Q: The target is an SRPBCC family protein from Pseudalkalibacillus caeni: MERLRFTTSTPINAAVENTFDWVSNDRLKKLWMEGLVDITYNGTNGSLQEQHFIYKVKEGRTIQEYTGKYLSIEKYSLIAFRLSDSKKVMDMYYQFEPLSEQTTMVHTEIDIEFSDELTKFVGYSMKWFTKRSLLRNIQNLKQCIETGNTYPV

The starting design is a 93-residue minibinder: EFEMDEEVLRRLLRILEEVSEEIDDDENDEIDDHDTDHDDDDDDDDEIFFLLILRKFRERAREAGVNSDQVNYVLRIVYRFLDDFREERRQRQ

Structure prediction before any mutation:
């Protein structure tokens, strides 16, 4: 097994534009991505696809930093970005398929490549937890959108 | 400054992969989409599968003649990550 790959498809009762905005907006993203504490940009000018950013993610009792960059942004269709640290590279894909005017299918994929064999061993041993975390995030997204429960002030 | 023997680590990784694939086939085709939103049983099920994988891994590593100190070394690292997961679960409301 060379890389960990997980995919899921989740219908969300919202128009594709609204669903896409919840994934692309940093303030909204913090409401559904578990553990995401902060997103900061390095201040470079240029297109969004050229910008690098840092995710700070609470994992257990510690805060981990991931260097990020966008791989692709196609408005209302696809958001893909990469998060990496010294141990792994994680590619995240969100594909948006309108099912109706008020329903969107979100196809989510995460691909993880590990930097060394020990890290790979740990990653494989934890693979069900990784899959569950992905599923929990997409379910949080669905609930946030469909209930309007939490909006940043 | 303990360093794991790279060849032993590759053997252990292969054993883990074999155990994981066996359980994946047995676990019934992955639950890849569903509307189960806040099912604490799913977290418990993932931990049960995790512990089952490690039990089978330990047995097969022993059968393969891998030194128990090296097996225990990788397992201690993995259990530290499990502790982090358990702490996160306790903090969720």
């Amino acid at each position: 097994m060379e890389r960990l790959r997980f995919t899921t498809s989740t219908p969300i009762n919202a128009a594709v534009e609204n669903t896409f905005d919840w994934v692309s907006n940093d303030r909204l993203k913090k409401l559904w991505m578990e553990g995401l504490v902060d997103i900061t940009y390095n201040g470079t000018n240029g297109s969004l696809q050229e910008q690098h950013f840092i995710y700070k993610v609470k994992e257990g009792r510690t805060i981990q930093e991931y260097t990020g960059k966008y791989l692709s942004i196609e408005k209302y269709s696809l958001i893909a970005f990469r998060l990496s640290d010294s141990k792994k590279v994680m590619d995240m894909y969100y594909q948006f398929e309108p099912l109706s005017e008020q329903t969107t299918m979100v196809h989510t994929e995460i691909d993880i490549e590990f930097s060394d064999e020990l890290t790979k061993f740990v990653g494989y041993s934890m693979k069900w937890f990784t899959k569950r975390s992905l599923l929990r995030n997409i379910q949080n997204l669905k609930q946030c959108i469909e209930t309007g429960n939490t909006y940043p002030v | 400054e303990f360093e794991m023997d790279e060849e032993v680590l590759r053997r252990l990784l292969r054993i883990l992969e074999e155990v994981s694939e066996e359980i994946d086939d047995d676990e019934n085709d992955e639950i890849d989409d569903h509307d189960t939103d806040h099912d604490d049983d799913d977290d418990d099920d993932d931990e049960i599968f995790f512990l089952l994988i490690l039990r089978k891994f330990r047995e097969r590593a022993r059968e393969a003649g891998v030194n128990s100190d090296q097996v225990n070394y990788v397992l201690r690292i993995v259990y530290r990550f499990l502790d982090d997961f358990r702490e996160e679960r306790r903090q969720r409301q």

Where do they meet?

A: The binder's three helices lie against the target's helical stretch from Glu117 to Gln139, and also reach target Glu34 and Glu59 to Arg61. All structures and outcomes here are computed, not measured. Each step mutates the running best and is compared with it.

Q: With leucine 9 to tyrosine and phenylalanine 57 to tyrosine, which way does binding move?

A: Sharply downward, by prediction. Binder Leu9 rests against target Glu117 and Leu118, and binder Phe57 against target Phe121. Tyrosine's hydroxyl may suit these largely greasy spots poorly, but the variant's placement is too uncertain to tell.

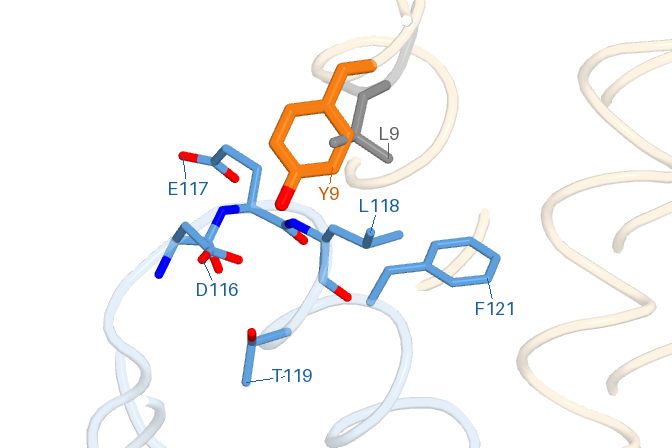
Leucine 9 to tyrosine, overlaid on the earlier pose near target Glu117, Leu118 and Phe121, with the old side chain gray, the new orange and the target blue. These views use one predicted model apiece and draw its polar contacts as dashes; some don't hold up in repeat predictions, and the text doesn't count them.

Q: Do leucine 9 to arginine and aspartate 24 to glutamate weaken or strengthen the association?

A: They are predicted to weaken it greatly. Arginine puts charge where leucine touches target Leu118, and glutamate lengthens the side chain that pairs with target Lys127. Either could matter, and again no reliable pose emerges.

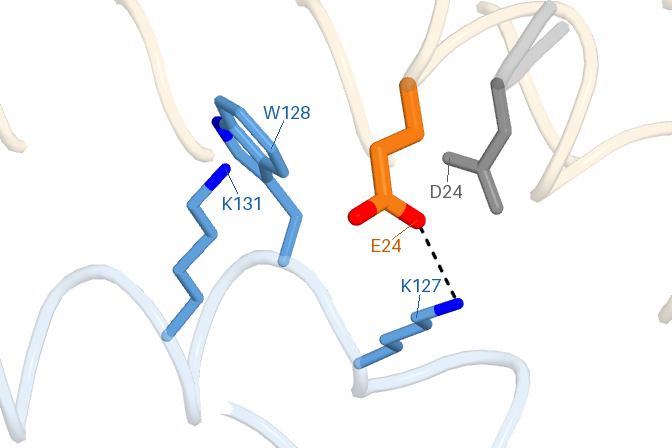
Aspartate 24 to glutamate, near target Lys127, Trp128 and Lys131.

Q: Weaker or stronger with aspartate 37 to histidine, valine 74 to methionine, phenylalanine 81 to leucine and arginine 92 to aspartate?

A: Weaker, as modelled. Binder Met74 adds contact with target Leu118, Leu81 keeps phenylalanine's partners, and position 37 stays off the interface. Binder Asp92, however, loses arginine's salt bridge to target Glu34, a plausible cost.

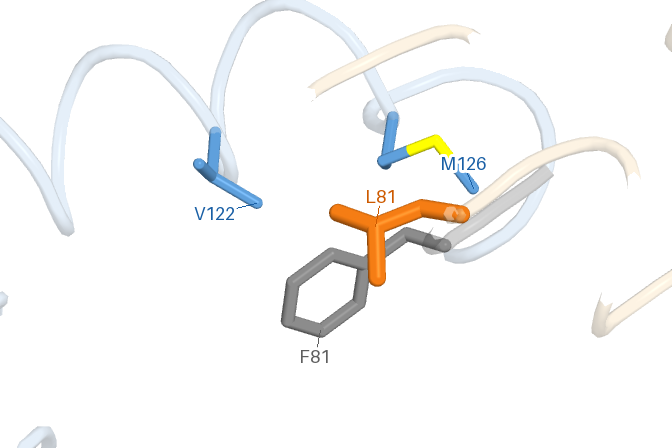
Phenylalanine 81 to leucine, beside target Val122 and Met126.

Q: Is the binder improved by glutamate 30 to leucine, aspartate 46 to tryptophan, glutamate 47 to aspartate and phenylalanine 49 to alanine?

A: It appears not; predicted binding worsens. Binder Trp46 trades target Phe129 and Arg132 for Trp128, which Ala49 also touches. The shorter Asp47 leaves target Phe129, and Leu30 makes no lasting contact. Thinner coverage of target Phe129 and Arg132 may be responsible.

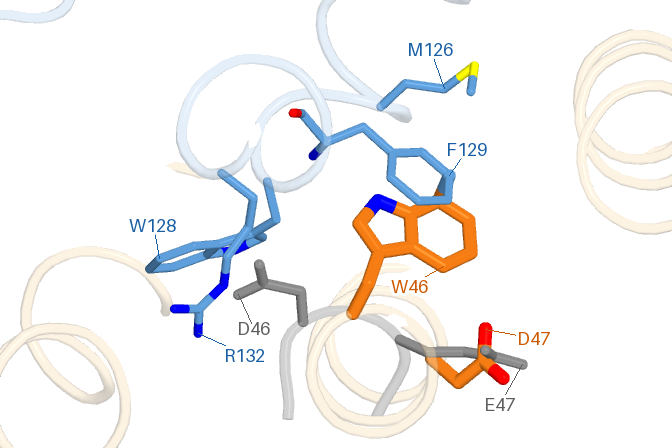
Aspartate 46 to tryptophan and glutamate 47 to aspartate, near target Trp128, Phe129 and Arg132.

Q: Are aspartate 33 to asparagine, aspartate 43 to leucine, glutamate 87 to alanine and arginine 92 to leucine beneficial?

A: No, they are computed to be detrimental, and the binder shifts. Binder Asn33 only grazes target Arg132. Salt bridges disappear from binder position 43 to target Arg132 and Arg136, from 87 to Arg61, and from 92 to Glu34. Nonpolar replacements probably serve this charged rim poorly.

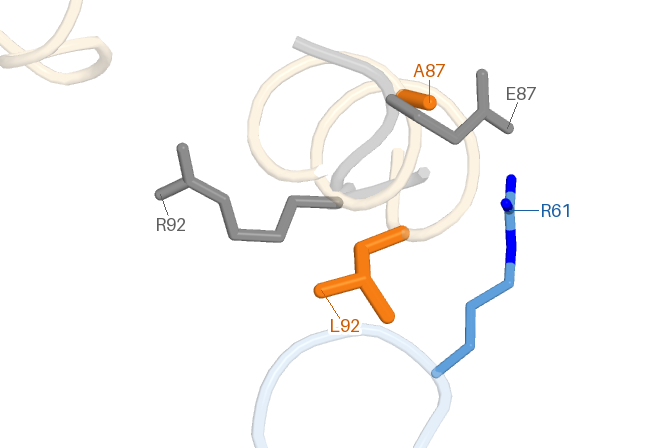
Arginine 92 to leucine and glutamate 87 to alanine near target Arg61, with the old binder overlaid on the new pose.

Q: Are glutamate 17 to glutamine and aspartate 42 to glutamine a gain or a loss?

A: A predicted gain, and this becomes the running best. Binder Gln17 still lies against target Tyr124, and Gln42 against target Arg132, though without aspartate's salt bridge. Shedding charge may help such an acidic binder, but the contacts show no clear cause.

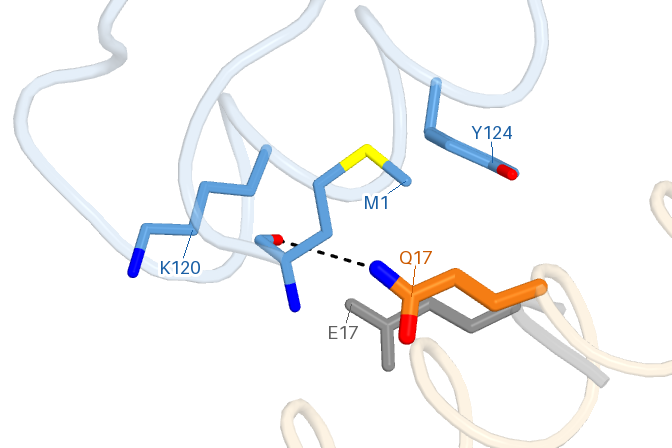
Glutamate 17 to glutamine, near target Lys120 and Tyr124.

Q: Which way does binding go with glutamate 6 to aspartate, isoleucine 77 to glutamine, phenylalanine 85 to tyrosine and glutamate 88 to alanine?

A: Upward, by prediction, and all four are carried forward. The shorter binder Asp6 still touches target Glu117 without crowding its negative charge, which may ease repulsion. Binder Gln77 and Tyr85 keep target Leu118 and Phe129 respectively, while Ala88 gives up a hydrogen bond to target Gly60's backbone. No single mutation can be credited.

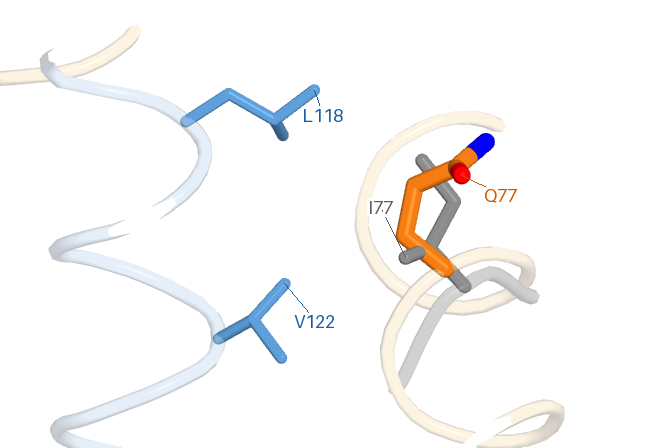
Isoleucine 77 to glutamine, beside target Leu118 and Val122.

Q: Do leucine 9 to histidine and phenylalanine 57 to methionine strengthen or weaken the association?

A: They weaken it greatly in the model. Both keep their target neighbours, but salt bridges go from binder Arg10 to target Glu117 and binder Glu87 to target Arg61. The original shapes may seat the helices better.

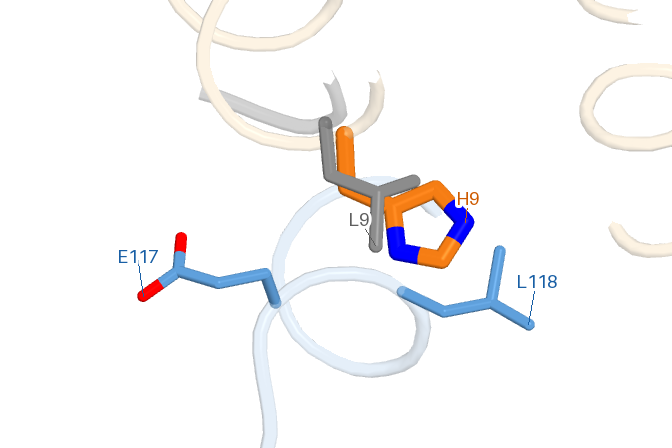
Leucine 9 to histidine, beside target Glu117 and Leu118.

Q: Stronger or weaker with aspartate 29 to tyrosine and phenylalanine 57 to asparagine?

A: Much weaker, as computed. Binder position 29 loses only a glancing touch on target Lys131. Binder Asn57 still meets target Phe121, but a small polar amide is probably a poor substitute for a nonpolar ring there.

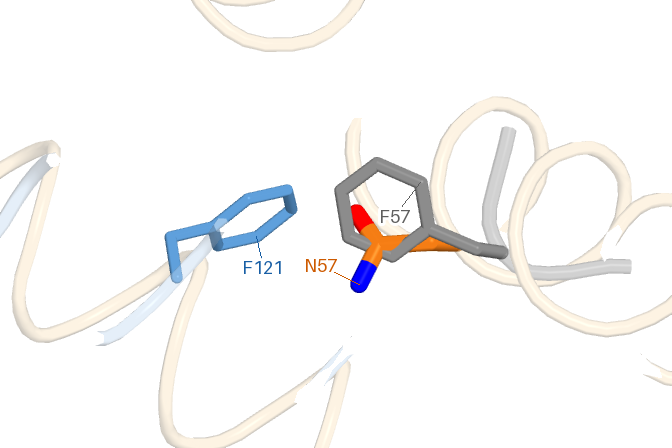
Phenylalanine 57 to asparagine, beside target Phe121.

Q: Do serine 20 to glutamine and glutamate 30 to arginine improve the binder?

A: The predictions say so, making this the running best. Where serine rests on target Tyr124, the longer Gln20 hydrogen-bonds to its backbone and lies against target Lys127. Binder Arg30 has no stable contact, so glutamine seems the likelier contributor, though the charge reversal could also help.

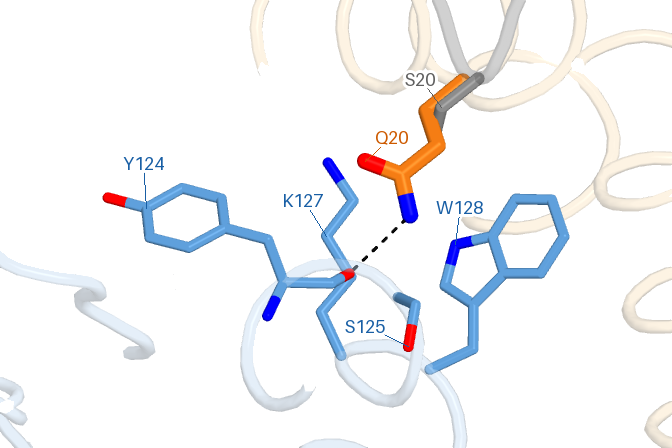
Serine 20 to glutamine, near target Tyr124, Lys127 and Trp128.

Q: Can serine 68 to glutamate and valine 78 to serine be regarded as beneficial?

A: No, they are predicted to be inconsequential, so the running best stands. Binder position 68 stays clear of the target. Binder Ser78 exchanges valine's packing against target Phe121, Val122 and Ser125 for a hydrogen bond to Ser125, apparently an even trade.

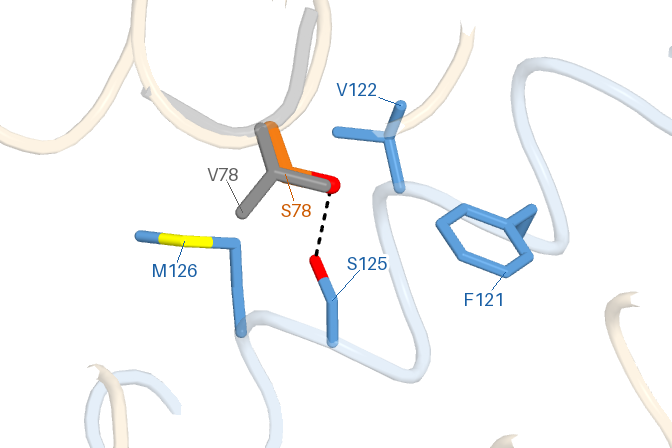
Valine 78 to serine, among target Phe121, Val122, Ser125 and Met126.

Q: Gain or loss for arginine 10 to proline, glutamine 20 to lysine, aspartate 24 to glutamine and alanine 88 to proline?

A: A large predicted loss, with a shifted pose. Binder Pro10 loses the salt bridge to target Glu117, and Lys20 the hydrogen bond to target Tyr124's backbone. Binder Gln24 lets go of target Lys127 and Trp128, and Pro88 leaves target Gly60. Both prolines may also distort their helices.

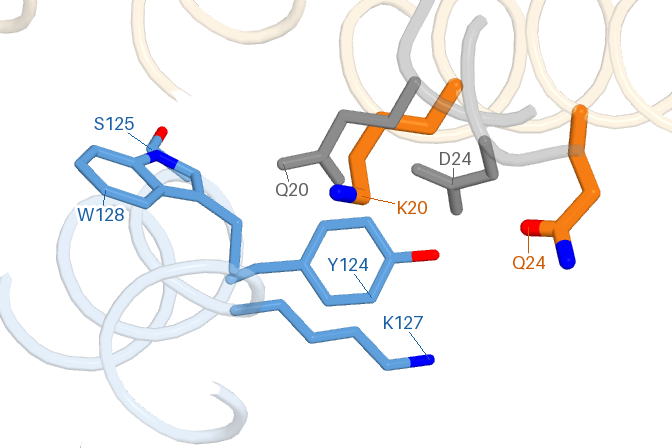
Glutamine 20 to lysine and aspartate 24 to glutamine, near target Tyr124, Lys127 and Trp128.

Q: Which way do histidine 34 to serine and leucine 54 to methionine move binding?

A: Neither way, by prediction, and they are not kept. Binder position 34 sits in a loop without lasting target contact, and Met54 merely brushes target Ser125. Both seem peripheral.

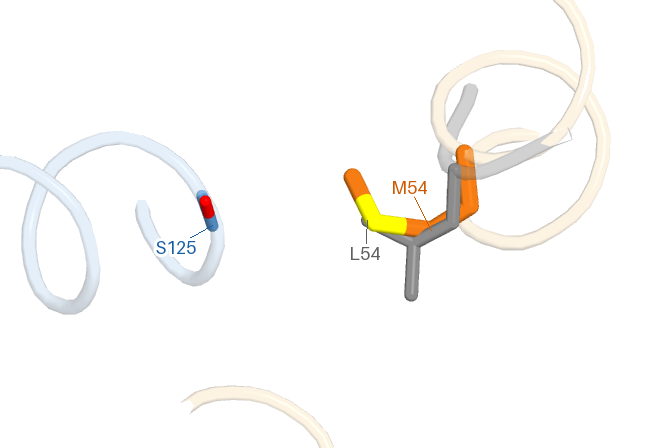
Leucine 54 to methionine, near target Ser125.

Q: Do aspartate 6 to glutamate, leucine 13 to aspartate, isoleucine 23 to valine and aspartate 43 to leucine weaken or strengthen the association?

A: They are expected to weaken it severely. Binder Asp13 loses leucine's packing against target Lys120 and Tyr124, and both it and Glu6 bring negative charge close to target Glu117. Repulsion and lost nonpolar contact are the likely causes, since positions 23 and 43 hardly engage the target by now.

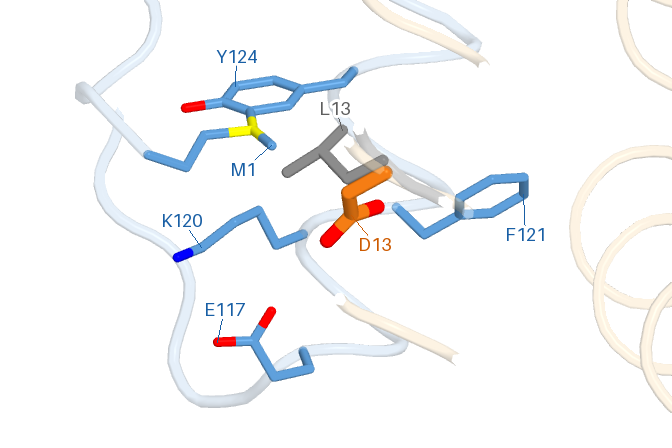
Leucine 13 to aspartate, near target Glu117, Lys120, Phe121 and Tyr124.

Q: Weaker or stronger with phenylalanine 49 to leucine and phenylalanine 81 to histidine?

A: Neither, as modelled. Binder Leu49 still covers target Trp128, and His81 still touches target Val122 and Met126, so phenylalanine seems dispensable at both.

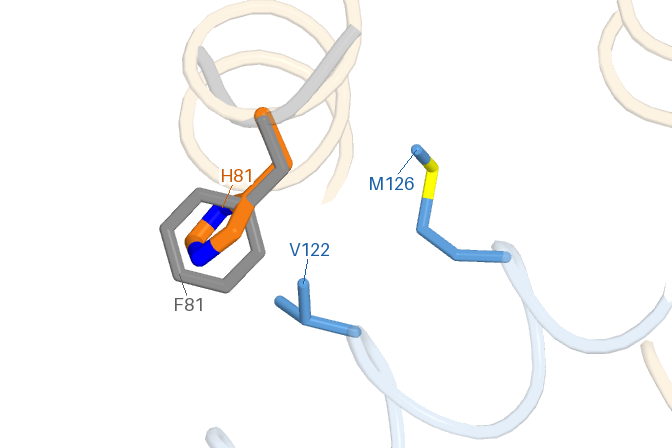
Phenylalanine 81 to histidine, beside target Val122 and Met126.

Q: Which design is best overall?

A: The one carrying Asp6, Gln17, Gln20, Arg30, Gln42, Gln77, Tyr85 and Ala88. It is predicted to bind far better than the start, with a confidently modelled interface.

Its sequence is: EFEMDDEVLRRLLRILQEVQEEIDDDENDRIDDHDTDHDDDQDDDDEIFFLLILRKFRERAREAGVNSDQVNYVLRQVYRFLDDYREARRQRQ

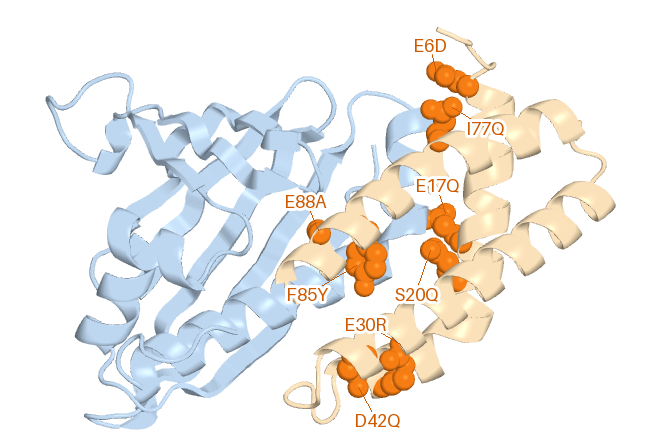
The final complex, with the target pale blue, the binder pale orange and side chains that differ from the start as orange spheres.

Q: What does this target want from a binder?

A: The predictions favor a nonpolar core: binder Leu9 on target Leu118, Leu13, Leu16 and Phe57 around target Phe121, and Phe50 and Leu82 on target Phe129. Around it they favor matched polar groups: binder Arg10 with target Glu117, Gln20 with Tyr124's backbone, Asp24 with Lys127 and Trp128, Asp46 with Arg132, Glu87 with Arg61, and Arg92 with Glu34. Binder positions 49, 78 and 81 allow some latitude.

They disfavor replacing binder Leu9 or Phe57, crowding target Glu117 with acids, putting prolines in the helices and stripping several rim salt bridges at once. Because the mutations always come in groups, each single preference remains an inference.